The starting design is a 91-residue minibinder that lays its third and fourth helices and its C-terminal loop against a mostly helical face of the target, a STAS domain-containing protein from Oceanispirochaeta.

Target sequence: MPPKKQEVLELSGNLDIRQAEDLHETLKKLSSGKTNIVLDFSKAEDIDFAIVQLLFSFKKSLADQKRKLIFKDVNEKVESKIILCDFKSLLQEN

Starting binder: MIEEIEEAAEKFMENSDDDDSAEELAEKLIELIEEATKEKKFTQEELRFFFYIVMYLFKRFAKNKKMRKKLKKLRKLLFQRLQELFNLRFN

The predicted pose of the binder on its target:
Amino acid sequence: MPPKKQEVLELSGNLDIRQAEDLHETLKKLSSGKTNIVLDFSKAEDIDFAIVQLLFSFKKSLADQKRKLIFKDVNEKVESKIILCDFKSLLQEN
Amino acid sequence: MIEEIEEAAEKFMENSDDDDSAEELAEKLIELIEEATKEKKFTQEELRFFFYIVMYLFKRFAKNKKMRKKLKKLRKLLFQRLQELFNLRFN
Repeated sequence: MPPKKQEVLELSGNLDIRQAEDLHETLKKLSSGKTNIVLDFSKAEDIDFAIVQLLFSFKKSLADQKRKLIFKDVNEKVESKIILCDFKSLLQEN
Repeated sequence: MIEEIEEAAEKFMENSDDDDSAEELAEKLIELIEEATKEKKFTQEELRFFFYIVMYLFKRFAKNKKMRKKLKKLRKLLFQRLQELFNLRFN
């Protein structure tokens, strides 16, 4: 079975600073790979500023490798907080 | 220093209706948190509290360019401390 050139990470629940270390560990493993990354927000309910900034840092790391971070199924609450933080570019394709 | 920040946050919440008072109190609060970022010993709960304050201020001053610039700087400092304390770098 030929692999897709994308890896998908499903995010769920309330994404806040308390999950930052576990999330970082997962993102770091994905950063060491070669694929574009899809963040699936279909089960995510909320996000805080610490996690938004962590994801932005991850996006920059992938961009340095010519890899893309793709946001899928972001709900209105999560999107509004990302925009509030002035991180609208996080949701935009490079 | 945490007690000072708690008191300043309470004072801001009590007096946020008047734009001039809110801006003055917020600038004091930002200064206190910025000074706190120079210390390298924070609990996760303290950082969570600081990020909550910054989010609240972003909402309150959404249309104030000067305040948003200060808040973006503070947010970056807080994230830098979070990265240092919990080793959240990708490089």

The binder's third helix covers target Ile17 and Phe49, its fourth runs from target Asp86 past Leu54, and its loop lies around target His24. Every gain, loss or tie described here is a computed estimate rather than a measurement, as is every structure.

## Trial 1: Position 72

What does Lys72Glu do, when this fourth-helix lysine forms a salt bridge with target Asp86? The variant scores about level with the starting design, which remains the incumbent, the best so far. Glu72 puts a like charge beside Asp86 without evident cost, suggesting that the bridge contributes little.

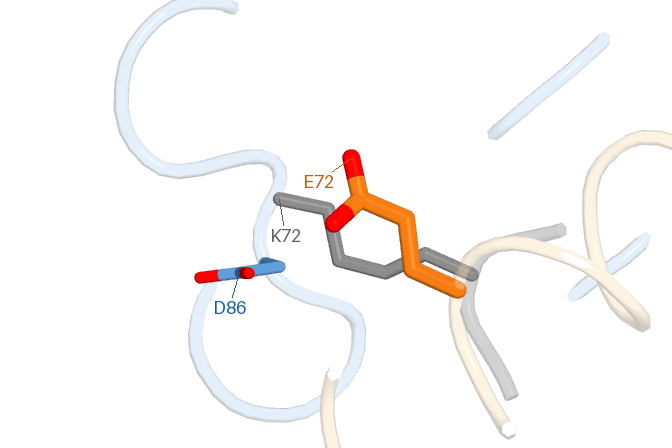
Lys72Glu beside target Asp86, with the old side chain gray, the new one orange and target residues blue. Here and below, any dashes link polar atoms that lie close in one sampled model; the text goes by what most predictions agree on, which may be fewer bonds.

## Trial 2: Position 90

Loop residue Phe90 nestles among target His24, Leu27, Lys28, Leu54, Ser57, Phe58 and Ser61, so how does Phe90Arg fare? The calculation strongly disfavors it and cannot place the binder reliably. This largely nonpolar pocket probably accommodates a charge poorly.

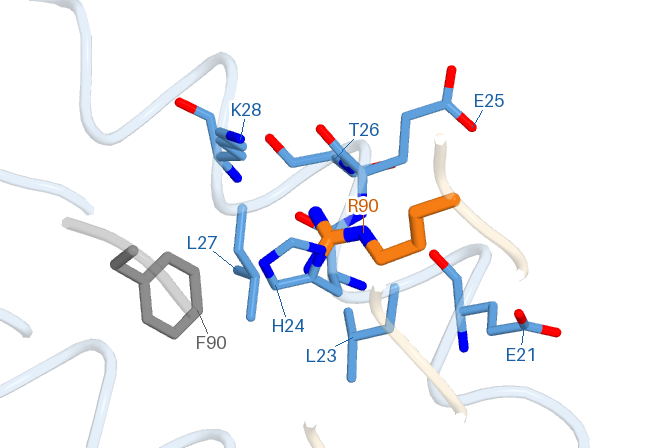
Phe90Arg laid onto the incumbent's pose, near target His24, Leu27 and Lys28.

## Trial 3: Positions 48 and 79

Binder Arg48, on the third helix, touches target Ile17 and Arg18, while Phe79, on the fourth, meets target Gln53, Leu54 and Ser57. What follows from Arg48Leu with Phe79His? The pair scores far below the incumbent, and no dependable complex emerges. Polar histidine may cover Leu54 poorly, but either replacement could be responsible.

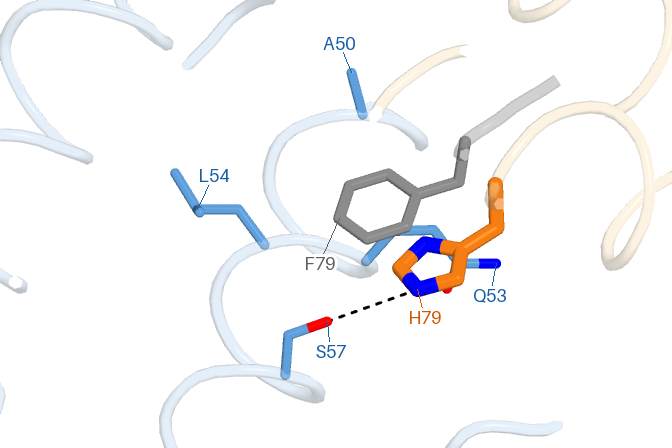
Phe79His with target Ala50, Gln53, Leu54 and Ser57.

## Trial 4: Positions 88 and 90

Binder Leu88 rests on target Ala20, Glu21 and His24, next to the pocket holding Phe90. How does the loop take Leu88Tyr with Phe90Asn? This variant is heavily disfavored, and its placement is uncertain. A small polar amide probably cannot stand in for the phenyl ring, though the tyrosine may contribute too.

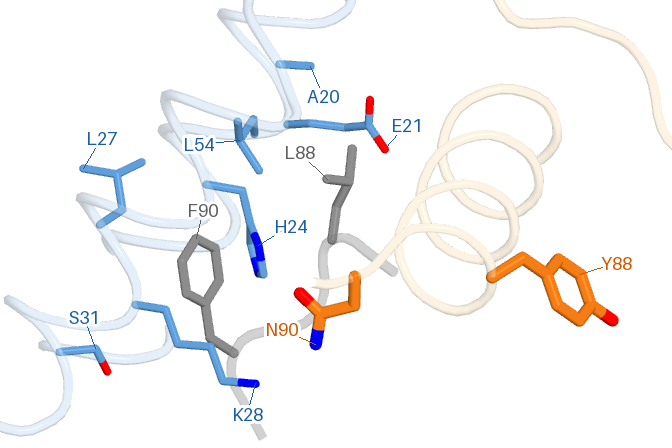
Leu88Tyr and Phe90Asn laid onto the incumbent's pose, near target Ala20, His24 and Leu54.

## Trial 5: Position 59

Third-helix Lys59 only grazes target Leu84, so what comes of Lys59Arg? The result is roughly a tie, and the incumbent stays. Arginine settles against Leu84, but this peripheral contact seems to add little.

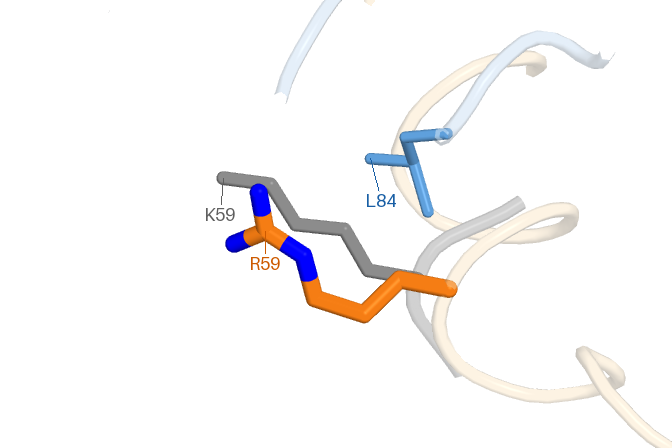
Lys59Arg beside target Leu84.

## Trial 6: Positions 48 and 72

Binder Arg48 lies on target Ile17 and the like-charged Arg18, while Lys72 pairs with target Asp86. What about Arg48Val with Lys72Arg? Together they score below the incumbent. Arg72 keeps the salt bridge, but Val48 reaches only Ile17. Binder Val54 and Phe58 also lose target Phe49, and the lost packing may outweigh contacts gained elsewhere.

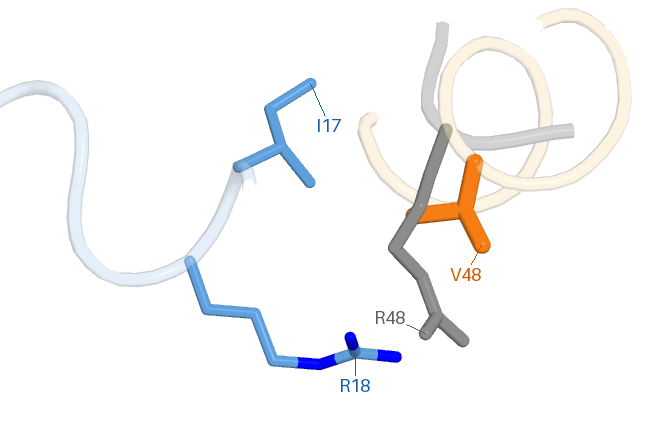
Arg48Val with target Ile17 and Arg18.

## Trial 7: Position 48

What happens when Arg48Asp reverses the charge lying against target Ile17 and Arg18? The calculation disfavors it. The aspartate keeps Ile17, loses Arg18 and sits near the target's own Asp48. Shorter reach and repulsion from that acid are plausible causes.

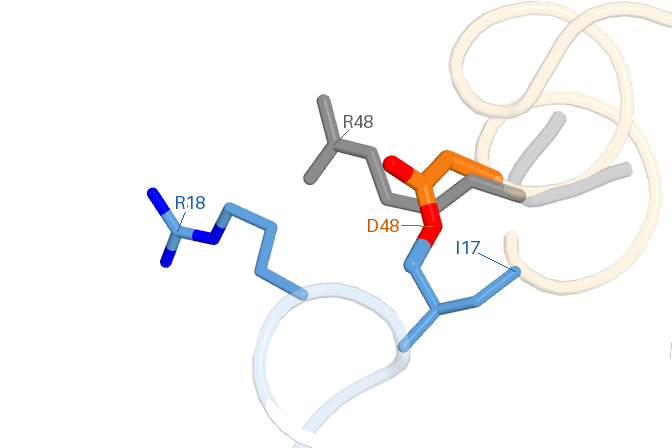
Arg48Asp with target Ile17 and Arg18.

## Trial 8: Positions 59 and 90

With binder Lys59 skimming target Leu84 and Phe90 in its pocket, how do Lys59Tyr and Phe90Tyr compare? The combination scores below the incumbent. Tyr59 still hardly meets Leu84, while Tyr90 retains most of the pocket but loses target Leu54. The added hydroxyl may shift the ring, although neither replacement is tested alone.

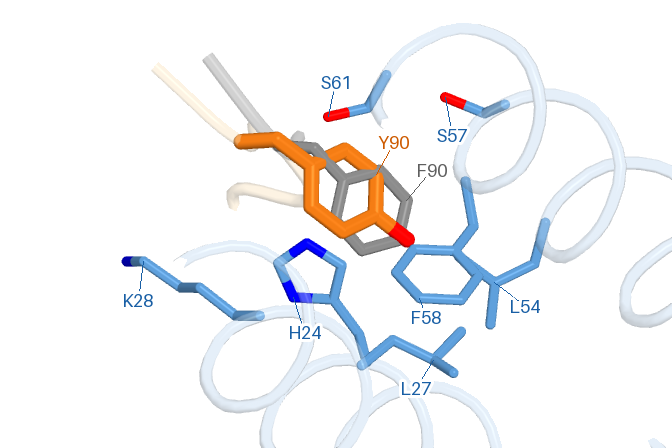
Phe90Tyr among target His24, Leu27, Leu54 and Phe58.

## Trial 9: Positions 51 and 88

Third-helix Phe51 contacts target Ile17, Phe49 and Ala50, and binder Leu88 contacts target Ala20, Glu21 and His24. What is the effect of Phe51Tyr with Leu88Trp? The pair is disfavored by the calculation. Tyr51 gains a hydrogen bond to target Gln53 but loses Ile17, while Trp88 trades Ala20 and Glu21 for target Leu54. The bulky indole may alter how the binder sits, but the two effects cannot be separated.

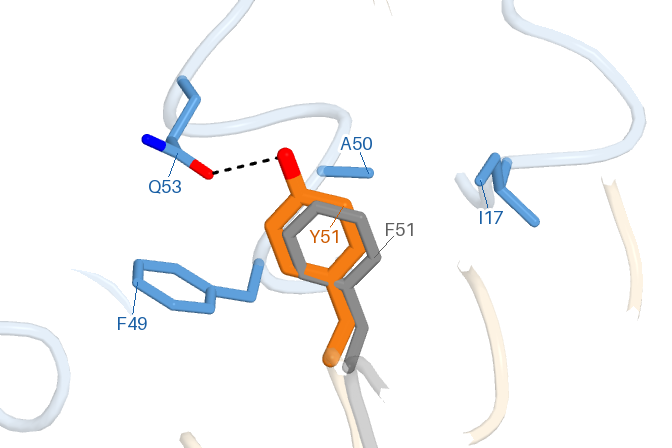
Phe51Tyr with target Ile17, Phe49, Ala50 and Gln53.

## Trial 10: Position 55

Third-helix Met55 leans on target Phe49, so where does Met55Glu lead? It scores above the incumbent and is carried forward. Glu55 keeps Phe49 and forms a salt bridge with target Lys81, while binder Phe58 picks up target Cys85. Glutamate probably suits this spot because its methylenes cover the ring while its tip reaches the lysine.

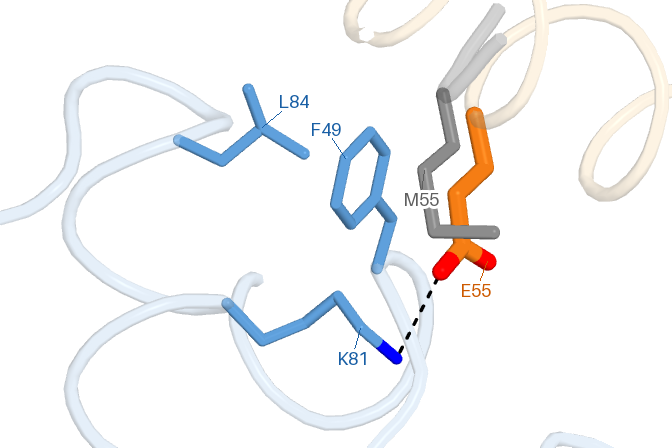
Met55Glu with target Phe49, Lys81 and Leu84.

## Trial 11: Positions 82 and 86

On the fourth helix, Leu82 touches target Ile17 and Phe86 touches target Glu21. How are Leu82Glu and Phe86Ser received? The calculation disfavors them sharply, finding no convincing arrangement. Making both side chains polar likely strips hydrophobic cover from this target helix.

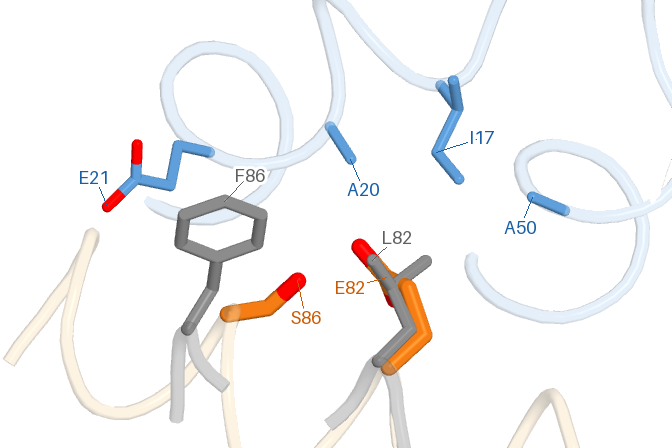
Leu82Glu and Phe86Ser laid onto the incumbent's pose, near target Ile17 and Glu21.

## Trial 12: Position 48

What does Arg48Val do alone, replacing the arginine against target Ile17 and Arg18? It scores below the incumbent. Valine holds Ile17 but loses Arg18, suggesting that the long side chain's packing is worth more than relief from like-charge repulsion.

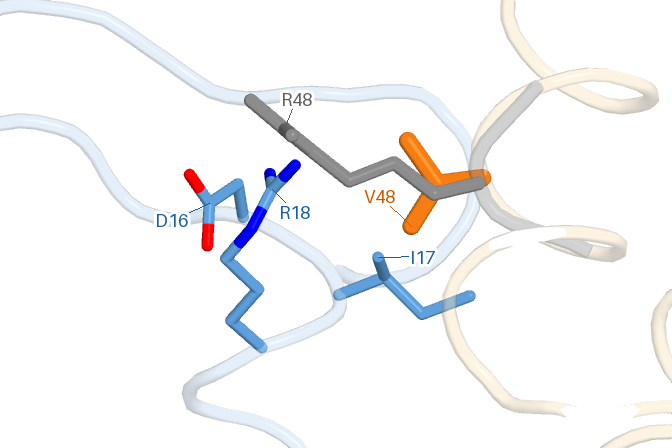
Arg48Val with target Asp16, Ile17 and Arg18.

## Trial 13: Position 55

Binder Glu55 spans target Phe49 and Lys81, so how does Glu55Ala fare? It is disfavored. Alanine still meets Phe49 but no longer reaches Lys81, which probably accounts for the drop.

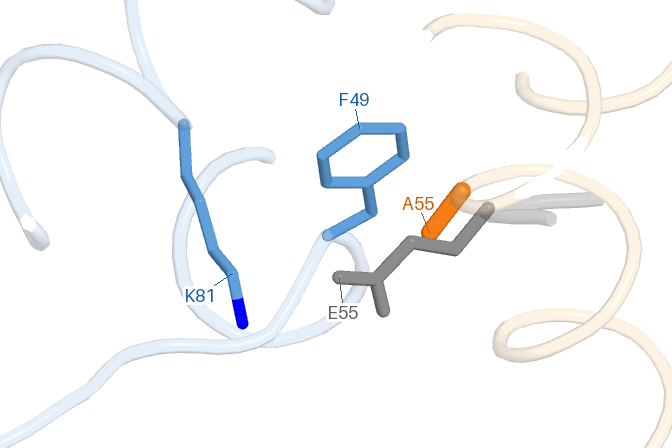
Glu55Ala with target Phe49 and Lys81.

## Trial 14: Position 90

What does Phe90Ile bring to the pocket that the ring occupies between target His24 and Phe58? The variant scores far below the incumbent. Isoleucine keeps target His24, Leu27 and Phe58 but loses Lys28, Leu54, Ser57 and Ser61. The pocket appears to need a broad, flat ring as well as hydrophobicity.

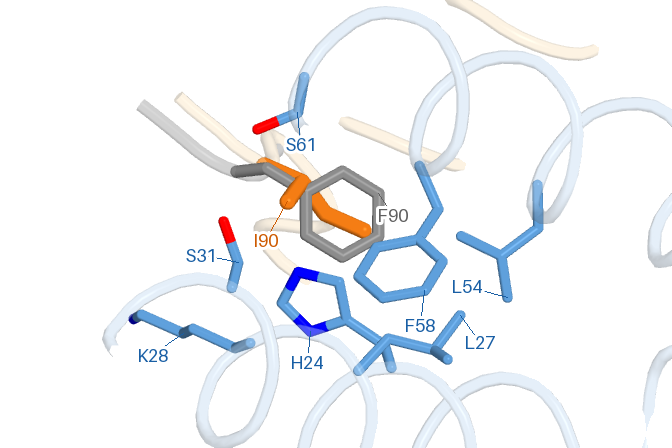
Phe90Ile among target His24, Leu27, Leu54 and Phe58.

## Trial 15: Position 55

How does Glu55Tyr compare with a glutamate that touches target Phe49 and pairs with target Lys81? The two score about alike, so Glu55 stays. Tyrosine lacks the salt bridge but lies against target Phe49, Lys81 and Leu84, and binder Arg48 gains a bridge to target Asp16. These contacts may make up for the lost charge pair.

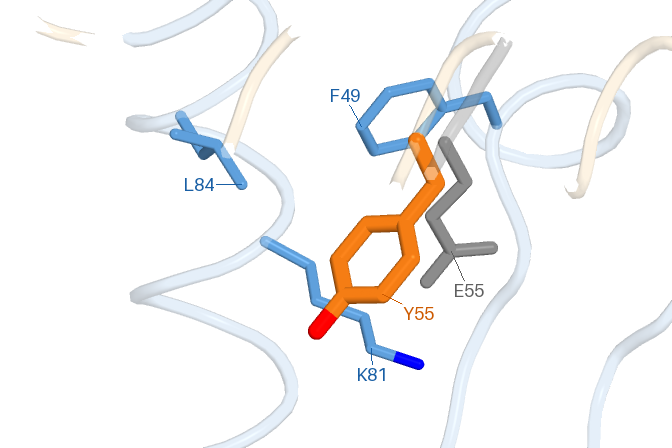
Glu55Tyr with target Phe49, Lys81 and Leu84.

## Trial 16: Positions 51 and 88

In the incumbent, Phe51 sits on target Ile17, Phe49 and Ala50, and Leu88 on target Ala20 and His24. What comes of Phe51Tyr with Leu88Ile? The calculation strongly favors the pair, and both replacements enter the incumbent. Tyr51 hydrogen-bonds to target Gln53 while keeping the old ring's contacts, including Ile17. Ile88 meets target His24 and Leu54, and binder Arg75 shifts its packing toward Gln53.

Compared with tryptophan in trial 9, compact isoleucine may let the tyrosine seat better. However, Glu55 is now present too, and neither new replacement can be credited alone.

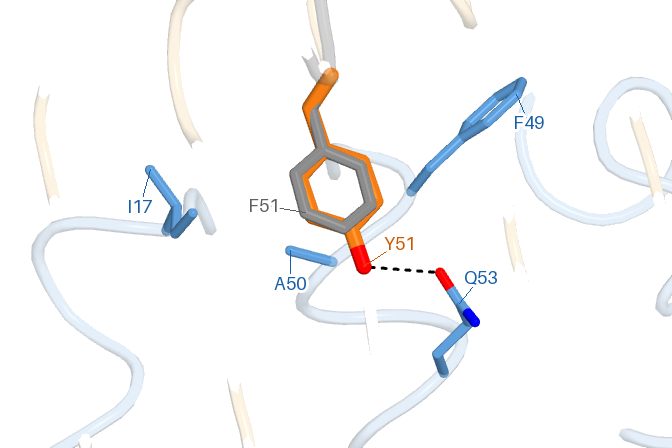
Phe51Tyr with target Ile17, Phe49, Ala50 and Gln53.

## Trial 17: Position 82

What does Leu82Glu do by itself, where the leucine rests on target Ile17? It scores far below the incumbent, with no trustworthy placement. Burying a carboxylate against isoleucine is the likely cost, and could suffice to explain trial 11.

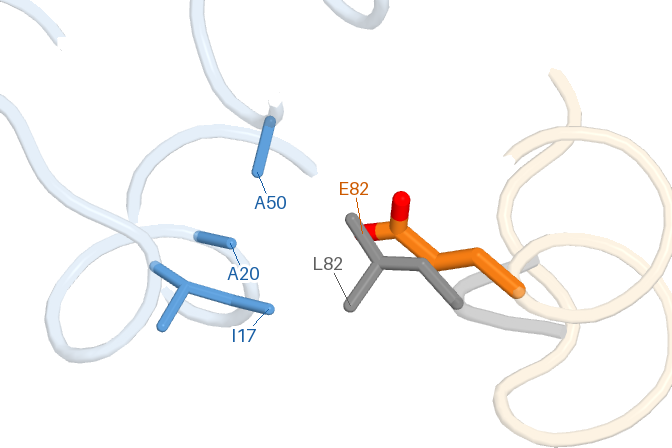
Leu82Glu with target Ile17, Ala20 and Ala50.

## Trial 18: Positions 82 and 87

Binder Leu82 contacts target Ile17, and loop residue Asn87 just brushes target His24. How does Leu82Glu behave alongside Asn87Gly? The variant is strongly disfavored, and its docking is unresolved. Any flexibility from glycine apparently cannot offset the charge at position 82.

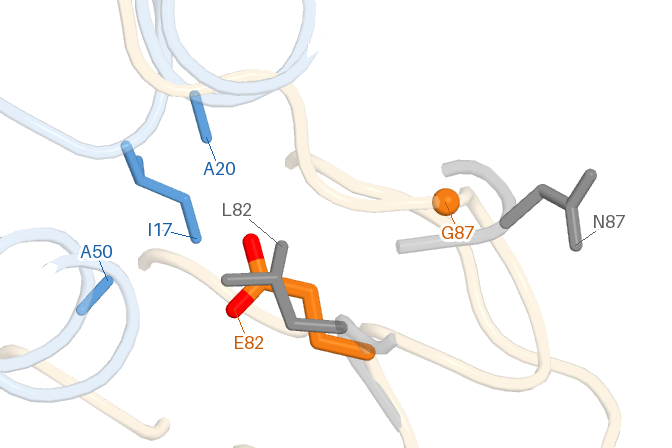
Leu82Glu and Asn87Gly laid onto the incumbent's pose, near target Ile17, Ala20 and Ala50.

## What this target wants

The best design comes from trial 16 and carries Phe51Tyr, Met55Glu and Leu88Ile. It scores far above the start, with a confidently predicted interface.

Final binder: MIEEIEEAAEKFMENSDDDDSAEELAEKLIELIEEATKEKKFTQEELRFFYYIVEYLFKRFAKNKKMRKKLKKLRKLLFQRLQELFNIRFN

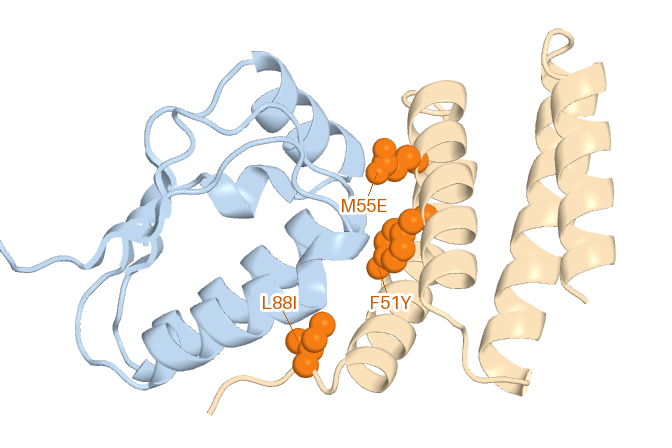
The final complex, with the target pale blue, the binder pale orange and the replaced side chains as orange spheres.

The predictions favor a binder anchored by Phe90 in the pocket lined by target Leu27, Leu54 and Phe58, and by nonpolar Leu82 against target Ile17. Binder Phe79 may be another anchor, though it is changed only in a pair. At binder position 48 they prefer long arginine to valine or aspartate, and at 55 a side chain that reaches from target Phe49 to Lys81, as glutamate and tyrosine do. Tyr51, hydrogen-bonded to target Gln53, is favored together with compact Ile88.

Binder positions 59 and 72 tolerate the single replacements tried. The calculations argue against an acid at 82, a charged or smaller side chain at 90, shortening 48 or 55, and pairing Tyr51 with bulky Trp88.